Mutations in a nanobody against an antibiotic biosynthesis monooxygenase

The target is an antibiotic biosynthesis monooxygenase from Pseudomonadota; the chain shown may be one domain of it. The binder is a nanobody of 113 residues. Both are numbered sequentially along the chains given here.

Target sequence: MLNDVAKAHTVVAILQAAEGKEEALKQALIEVIEPSRKEKQCIEYKLHQDKNNPGQFILYENWQSAEGHVEQFKKPYITALAEQLKELLAKPYQVFFATELP
Starting nanobody sequence: QVQLQESGGGLVQAGGSLRLSCAASGNIHSIPILGWYRQAPGKEREFVAAILYDGVAAYADSVKGRFTISRDNAKNTVYLQMNSLKPEDTAVYYCASVYGGYWGQGTQVTVSS

The predicted pose of the binder on its target:
């Protein structure tokens, strides 16, 4: 039996909308969910809204590898998101790369 | 705030090389993914390369094998080594925080035939 302990590359991203941009940020993030889930290396891709700060959004992602994750950036839909974010964020996003603990 | 400043652009003959630099401000959580994009006149901005904080990188198919992205986390700087340059590589090159919405001002690369 091969021991394939937790090879997944976990990404947690926290994005805060600029004032008045909350719905626009929400929609921009929603637009990438389905394409992201279709990437071969994507295990899961989920968007959450902070209950106590509705302008803050949390992406929870699992990828088969870091290499698989960074390959997503080649896709035009990610470039489009990156351009949209110029006007939508109140502050730099925070991103954590993580490994699941058993 | 994240600040990004590119340098190293210029005019070079086909087959030549250039090294672009991007000085970044920020921390591991605000600039964990840095990348290079380019835009030629009349064209949409396109992905060139991206690199994670730990060094894992991806490249557009059109530059793979010719360009190398790297980062020096101690200097908070990202580099793009561009070899075997072609006239089709002519563009303004932008450093970006891929998910952060921050872009540098751009640096012109012109490759003459």
């Amino acid at each position: 039996m091969l021991n394939d302990v937790a090879k997944a590359h976990t990404v947690v991203a926290i994005l805060q909308a600029a004032e008045g941009k909350e719905e626009a940020l929400k929609q921009a993030l929603i637009e990438v969910i389905e394409p992201s889930r279709k990437e071969k290396q994507c295990i899961e891709y989920k968007l959450h809204q902070d209950k106590n700060n509705p302008g803050q959004f949390i992406l929870y992602e699992n990828w088969q590898s870091a290499e698989g994750h960074v390959e997503q950036f080649k896709k035009p839909y990610i470039t489009a998101l990156a351009e949209q974010l110029k006007e939508l964020l109140a502050k730099p996003y925070q991103v954590f790369f993580a490994t699941e603990l058993p | 705030q994240v600040q990004l400043q590119e340098s190293g652009g210029g005019l070079v003959q086909a087959g030549g090389s250039l090294r672009l630099s991007c000085a970044a401000s920020g921390n591991i959580h605000s600039i964990p993914i840095l990348g290079w994009y380019r835009q030629a006149p009349g064209k949409e901005r396109e992905f060139v390369a991206a690199i994670l904080y730990d060094g894992v990188a991806a490249y557009a198919d059109s530059v793979k094998g010719r360009f190398t992205i790297s980062r020096d986390n101690a200097k908070n700087t990202v580099y793009l080594q561009m070899n075997s340059l072609k006239p089709e590589d002519t563009a303004v090159y932008y450093c970006a925080s891929v998910y952060g919405g921050y872009w540098g001002q751009g640096t012109q690369v012109t490759v003459s035939s």

All structures and binding outcomes below come from computer models; none is a laboratory measurement.

The site on the target combines a helical face (A66 to K74 and I78 to K86), strand residues H9, L15 and Q94 to F97, and the loop residues L89 and K91 to Y93. It is largely greasy, with charged residues around it. In the starting nanobody, I33, F47, A50, V98 and Y99 gather around target F73, while L52 and A58 lie against V70. H29 pairs backbone to backbone with V95. V2 and Y102 rest on P92, W103 covers A82, E83 and K86, and D61 forms a salt bridge with K74. In each trial, mutations are made in the parent sequence, meaning the best design so far.

Trial 1. The mutation is D54E, in CDR2. In the parent sequence, D54 has no lasting contact with the target. Predicted binding is improved, and D54E enters the parent sequence. E54 now grazes H9, A66 and F97. The longer side chain keeps the negative charge and probably reaches the surface more easily, but such light contacts explain the gain only in part.

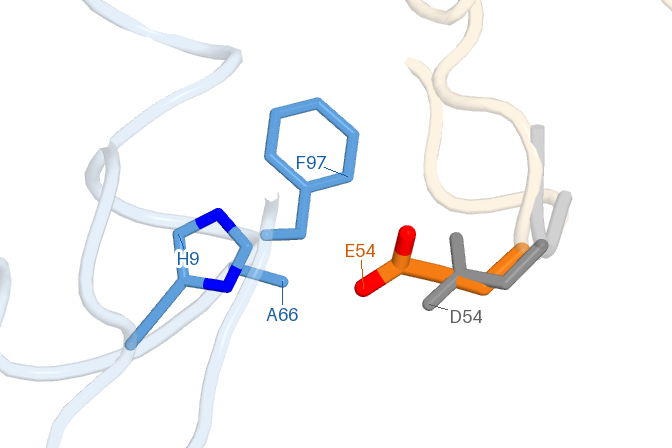
Close-up of D54E, with the old side chain in gray, the new one in orange and target residues H9, A66 and F97 in blue. The close-ups each come from a single predicted structure, whose polar contacts are dashed; the text goes by what most predictions agree on, which may be fewer bonds.

Trial 2. The mutations are V56A/Y99M, in CDR2 and CDR3. V56 lies against A66 and E67; Y99 hydrogen-bonds to Q72 and packs against F73 and Y93. The pair is predicted to strengthen binding, and both mutations are carried forward. A56 keeps the contacts of V56, while M99 turns to L81, L85 and Y93. R45 loses its contact with E83 and is no longer close to the like-charged K86. A flexible, nonpolar methionine plausibly suits the two leucines, but the trial cannot divide the gain between the mutations.

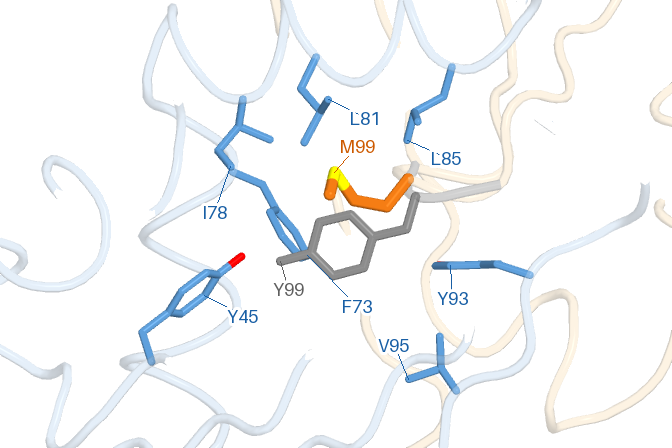
Close-up of Y99M, with target residues including F73, L81, L85 and Y93.

Trial 3. The mutation is Y102W, at the end of CDR3, where Y102 packs against P92. Computed binding stays level, and the parent sequence is kept. W102 rests on the same proline. Both side chains are large and aromatic, which probably makes them interchangeable here.

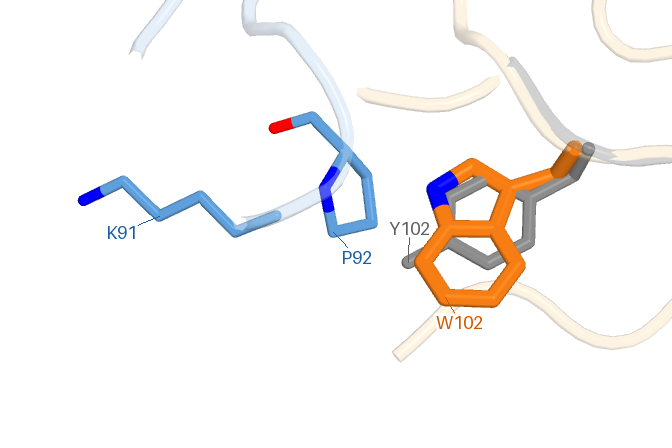
Close-up of Y102W, with target residues K91 and P92.

Trial 4. The mutations are G101Q/Y102F, neighbors in CDR3. G101 only brushes L85, K86 and L89, and Y102 packs against P92. Computed binding goes down sharply, so the parent sequence stands. Q101 makes more contact than glycine did, with L89, P92 and Y93, and F102 still covers P92. Elsewhere, however, V2 leaves P92, and H29 loses both its backbone pairing with V95 and its side-chain hydrogen bond to the V95 backbone. The added bulk at 101 may displace the nanobody, though this pair alone cannot show which mutation is responsible.

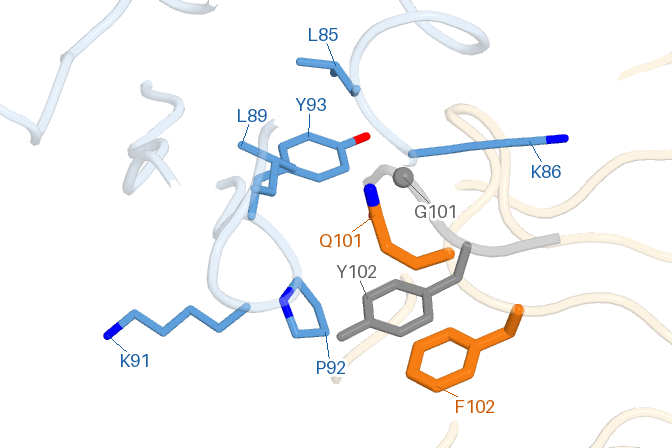
Close-up of G101Q/Y102F, with target residues including L89, P92 and Y93.

Trial 5. The mutations are S30Y in CDR1 and L52I in CDR2. S30 lightly touches P92 and Y93; L52 packs against A66, V70 and F97. The double mutant is predicted to bind more weakly, and the parent sequence is retained. Y30 gains packing on P92 and Q94, and R45 regains E83, but I52 no longer reaches A66. The differently branched isoleucine may fill this spot less well, although the effect of S30Y cannot be separated from it.

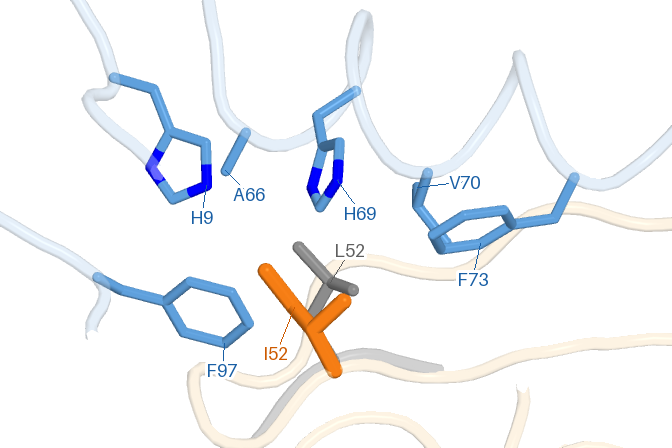
Close-up of L52I, with target residues including A66, V70 and F97.

Trial 6. The mutations are A58H in CDR2 and G101E in CDR3. A58 sits against V70, E71 and K74, while G101 brushes L85, K86 and L89. Together they are predicted to be strongly deleterious, and neither is adopted. The model gives no dependable placement for H58 or E101, so the new contacts cannot be described. Histidine is much larger than alanine and may not fit against the helix, but G101E could equally be at fault.

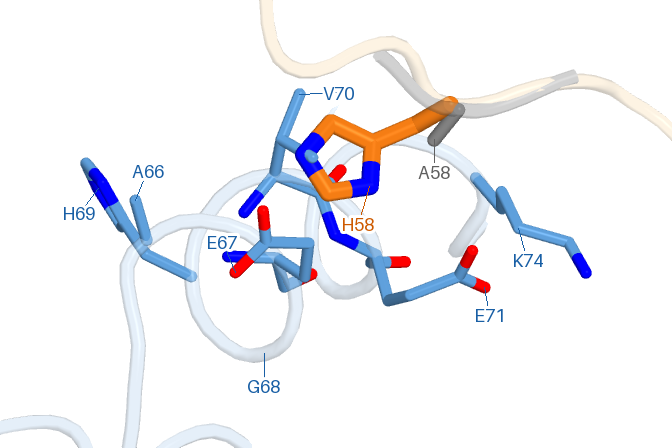
Close-up of A58H, with the variant laid onto the parent's pose and target residues including V70, E71 and K74.

Trial 7. The mutations are S30N/G101S, in CDR1 and CDR3. S30 touches P92 and Y93 only lightly, as G101 does L85, K86 and L89. Predicted binding is greatly reduced, leaving the parent sequence as it was. N30 has no lasting contact and S101 merely grazes P92. V2 again leaves P92, and H29 again loses its hydrogen bonds to V95. Even a small side chain at 101 may disturb the fit, but S30N is not excluded as the cause.

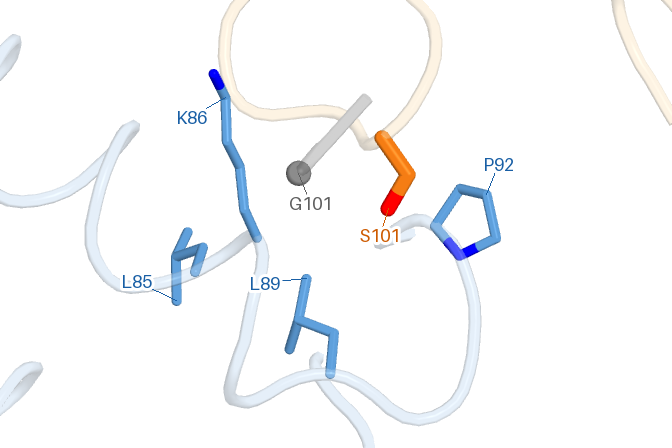
Close-up of G101S, with target residues L85, K86, L89 and P92.

Trial 8. The mutation is A58W alone, replacing the alanine that packs against V70, E71 and K74. It is predicted to weaken binding severely, and A58 remains in the parent sequence. No reliable position emerges for W58, so its contacts stay unknown. With no second mutation to share the blame, the likely reason is size: tryptophan is far bulkier than the alanine that lies close to the helix here.

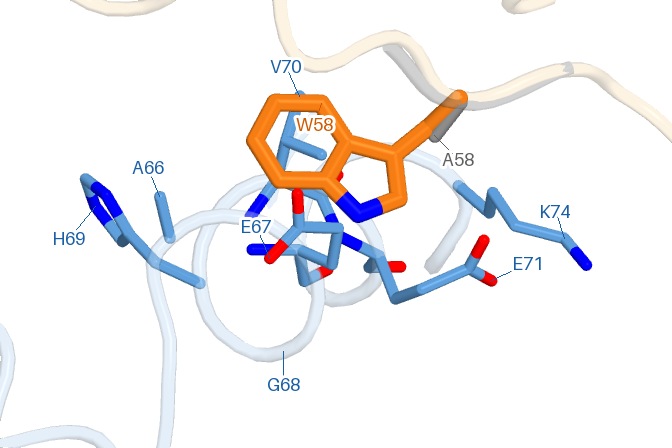
Close-up of A58W, with the variant laid onto the parent's pose and target residues including V70, E71 and K74.

Trial 9. The mutations are L52Y in CDR2 and G100P in CDR3. L52 packs against A66, V70 and F97, and G100 lightly touches L89 and Y93. Computed binding falls steeply; the parent sequence does not change. Neither new residue is placed dependably. Proline is rigid where glycine is flexible, which may force CDR3 out of shape, but the larger residue at 52 is also a candidate.

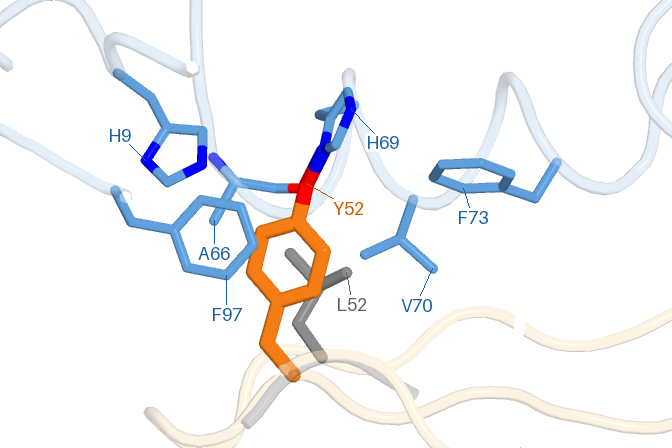
Close-up of L52Y, with target residues including A66, V70 and F97.

Trial 10. The mutation is A56P, in CDR2, where A56 lies against A66 and E67. Predicted binding is essentially unchanged, and A56 is kept. P56 makes the same two contacts, while A50 loses its packing on F73. Both residues are small and nonpolar, which may be all that this position requires.

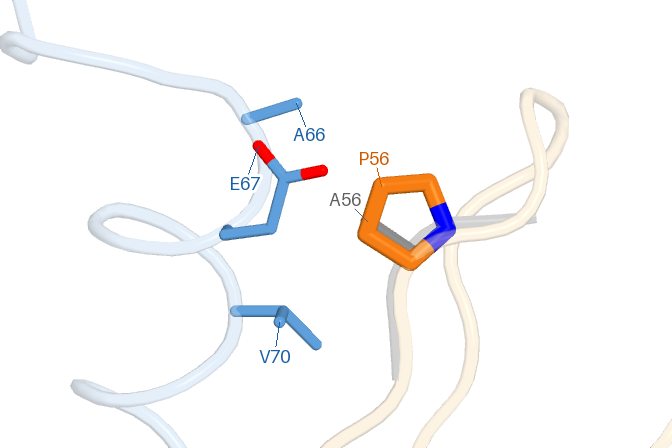
Close-up of A56P, with target residues A66, E67 and V70.

Trial 11. The mutation is L52S, which removes a greasy side chain that packs against A66, V70 and F97. It is predicted to be neutral, and the parent sequence keeps L52. S52 only skims V70 and F97. A50 loses F73 and W103 loses E83, but P32 gains Y93, and both Y53 and E54 gain F97. These new contacts may offset the lost leucine packing.

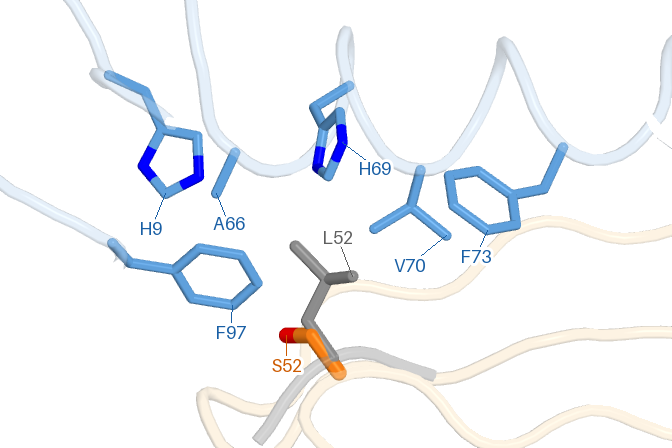
Close-up of L52S, with target residues including A66, V70 and F97.

Trial 12. The mutation is S30M, in CDR1, where S30 lightly touches P92 and Y93. Computed binding does not move appreciably, so S30 stays. M30 packs more firmly on P92. The extra greasy contact is perhaps too small, or too exposed, to matter.

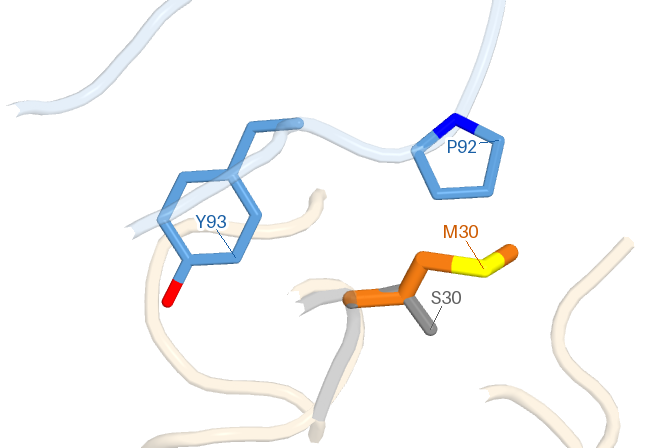
Close-up of S30M, with target residues P92 and Y93.

Trial 13. The mutations are H29R in CDR1 and L52Y in CDR2. H29 packs on F96 and hydrogen-bonds to V95 through both its backbone and its side chain; L52 packs against A66, V70 and F97. The double mutant is predicted to bind far more weakly and is not carried forward. Y52 gains hydrogen bonds to H9 and H69 and packs widely around them, yet R29 has no lasting contact and V2 leaves P92. Losing the H29 contacts on the target strand probably outweighs what Y52 gains, though the two effects are not isolated.

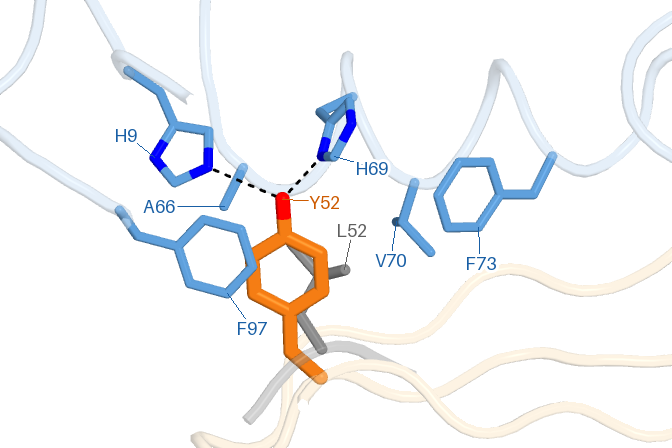
Close-up of L52Y, with target residues including H9, A66, H69, V70 and F97.

Trial 14. The mutations are Y59D in CDR2 and G100L in CDR3. Y59 barely meets K74, and G100 lightly touches L89 and Y93. Predicted binding drops heavily, and the parent sequence is unaltered. D59 still only grazes K74 despite its opposite charge. L100 packs on P92 and Y93, but V2 loses P92 and H29 loses its hydrogen bonds to V95. The bulk of L100 may cause this shift, with a contribution from Y59D still possible.

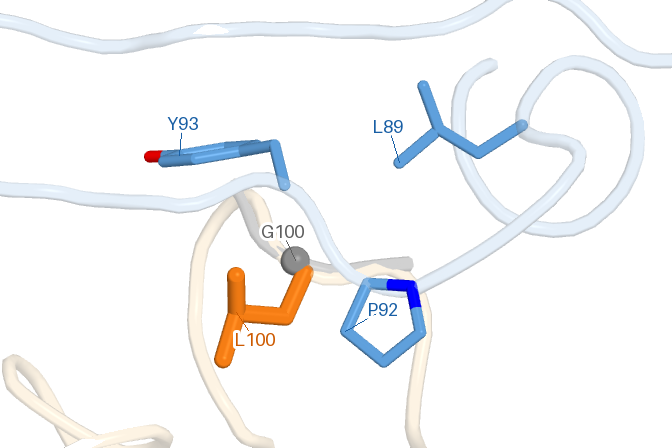
Close-up of G100L, with target residues L89, P92 and Y93.

Trial 15. The mutation is P32A, in CDR1, where P32 packs against V95 and F97. Predicted binding is improved, and P32A joins the parent sequence. A32 itself touches less, keeping only F97. Its neighbors gain: H29 reaches Q94, I33 reaches V95, and the S30 side chain hydrogen-bonds to the backbone of Y93. The smaller, less rigid alanine probably lets CDR1 settle more closely on the strand.

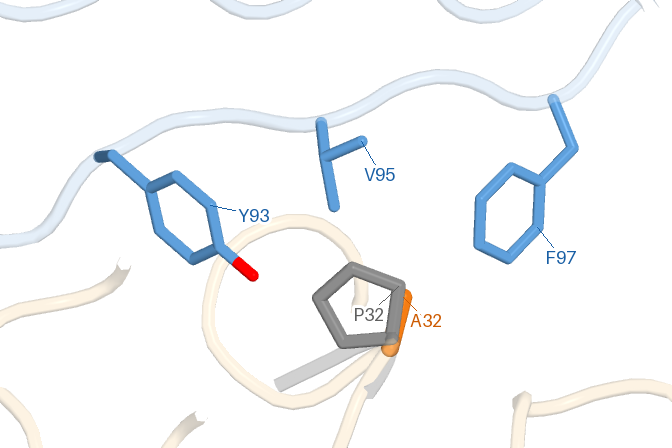
Close-up of P32A, with target residues Y93, V95 and F97.

Trial 16. The mutation is Y102F, tested alone at the CDR3 residue that packs on P92. The change is predicted to be neutral, and Y102 is retained. F102 covers the same proline, so the tyrosine hydroxyl appears dispensable. This also points to G101Q as the more likely source of the loss in trial 4, although that trial used an earlier parent.

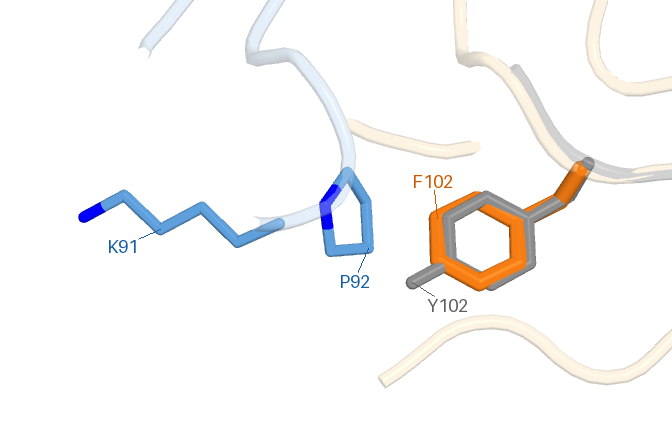
Close-up of Y102F, with target residues K91 and P92.

Trial 17. The mutations are V98I/G100Y, both in CDR3. V98 packs on F73 and makes a backbone hydrogen bond to Y93; G100 brushes L89, K91's neighbor P92, and Y93. Predicted binding is reduced, and the parent sequence holds. Y100 packs on L89, K91 and P92, and M99 gains F73, but I98 keeps only its F73 contact. The larger side chains may shift the CDR3 backbone away from Y93; which one matters more is unresolved.

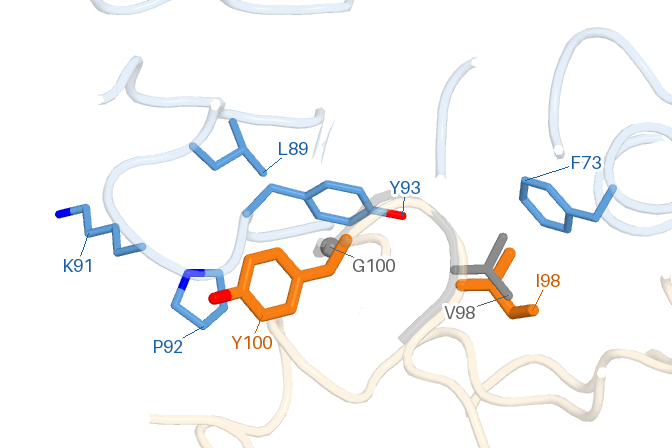
Close-up of V98I/G100Y, with target residues F73, L89, K91, P92 and Y93.

Trial 18. The mutation is Y53W, in CDR2, where Y53 barely meets F97. Computed binding is unchanged, and the parent sequence keeps Y53. W53 grazes F97 just as lightly. A residue with so little contact probably has little influence, whichever aromatic ring it carries.

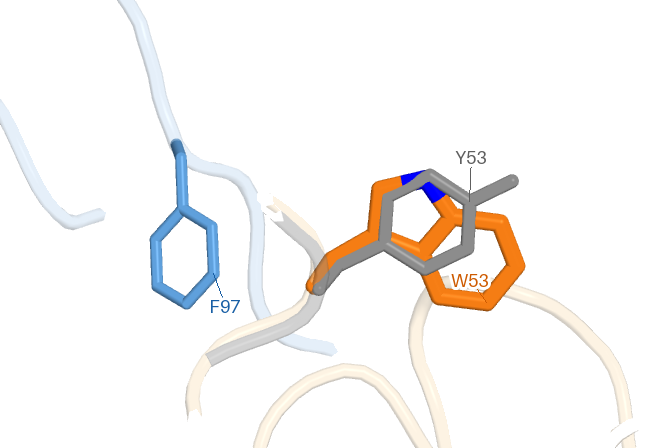
Close-up of Y53W, with target residue F97.

The best design overall carries D54E/V56A/Y99M/P32A and is predicted to bind much more tightly than the starting nanobody.

Final nanobody sequence: QVQLQESGGGLVQAGGSLRLSCAASGNIHSIAILGWYRQAPGKEREFVAAILYEGAAAYADSVKGRFTISRDNAKNTVYLQMNSLKPEDTAVYYCASVMGGYWGQGTQVTVSS

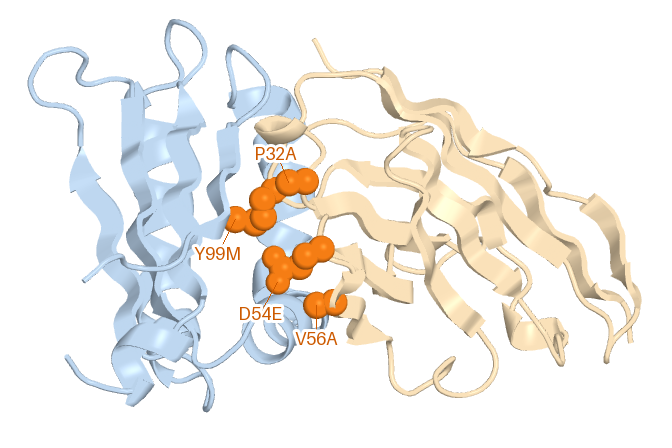
The whole final complex, with the target in pale blue, the binder in pale orange and the side chains that differ from the start as orange spheres.

The predictions favor a nanobody that lays greasy side chains on the helical face while holding the target strand by hydrogen bonds. I33, F47, A50 and V98 surround target F73, M99 covers L81 and L85, and W103 covers A82. H29 and S30 hold the strand and the adjoining loop, and D61 pairs its negative charge with K74. Several of these residues are never varied, so their importance is inferred from contacts alone.

Position 58 calls for a small residue: tryptophan alone is strongly unfavorable. Small nonpolar residues also serve at 56, and alanine is preferred to proline at 32. Position 102 needs an aromatic ring over P92, and tyrosine, tryptophan and phenylalanine do equally well. Position 54 favors glutamate over aspartate, while methionine at 99 is favored only as part of a pair.

Glycine is the safer choice at 100 and 101, since every replacement tried there accompanies a loss, though always alongside another mutation. Replacing H29 carries a similar warning from one double mutant. Position 52 tolerates serine, so its leucine is not essential, but tyrosine and isoleucine appear only in weaker pairs. Position 30 tolerates methionine, and added packing there brings no predicted gain. The broader lesson is that new contacts do not guarantee tighter predicted binding, especially when H29 and V2 lose theirs.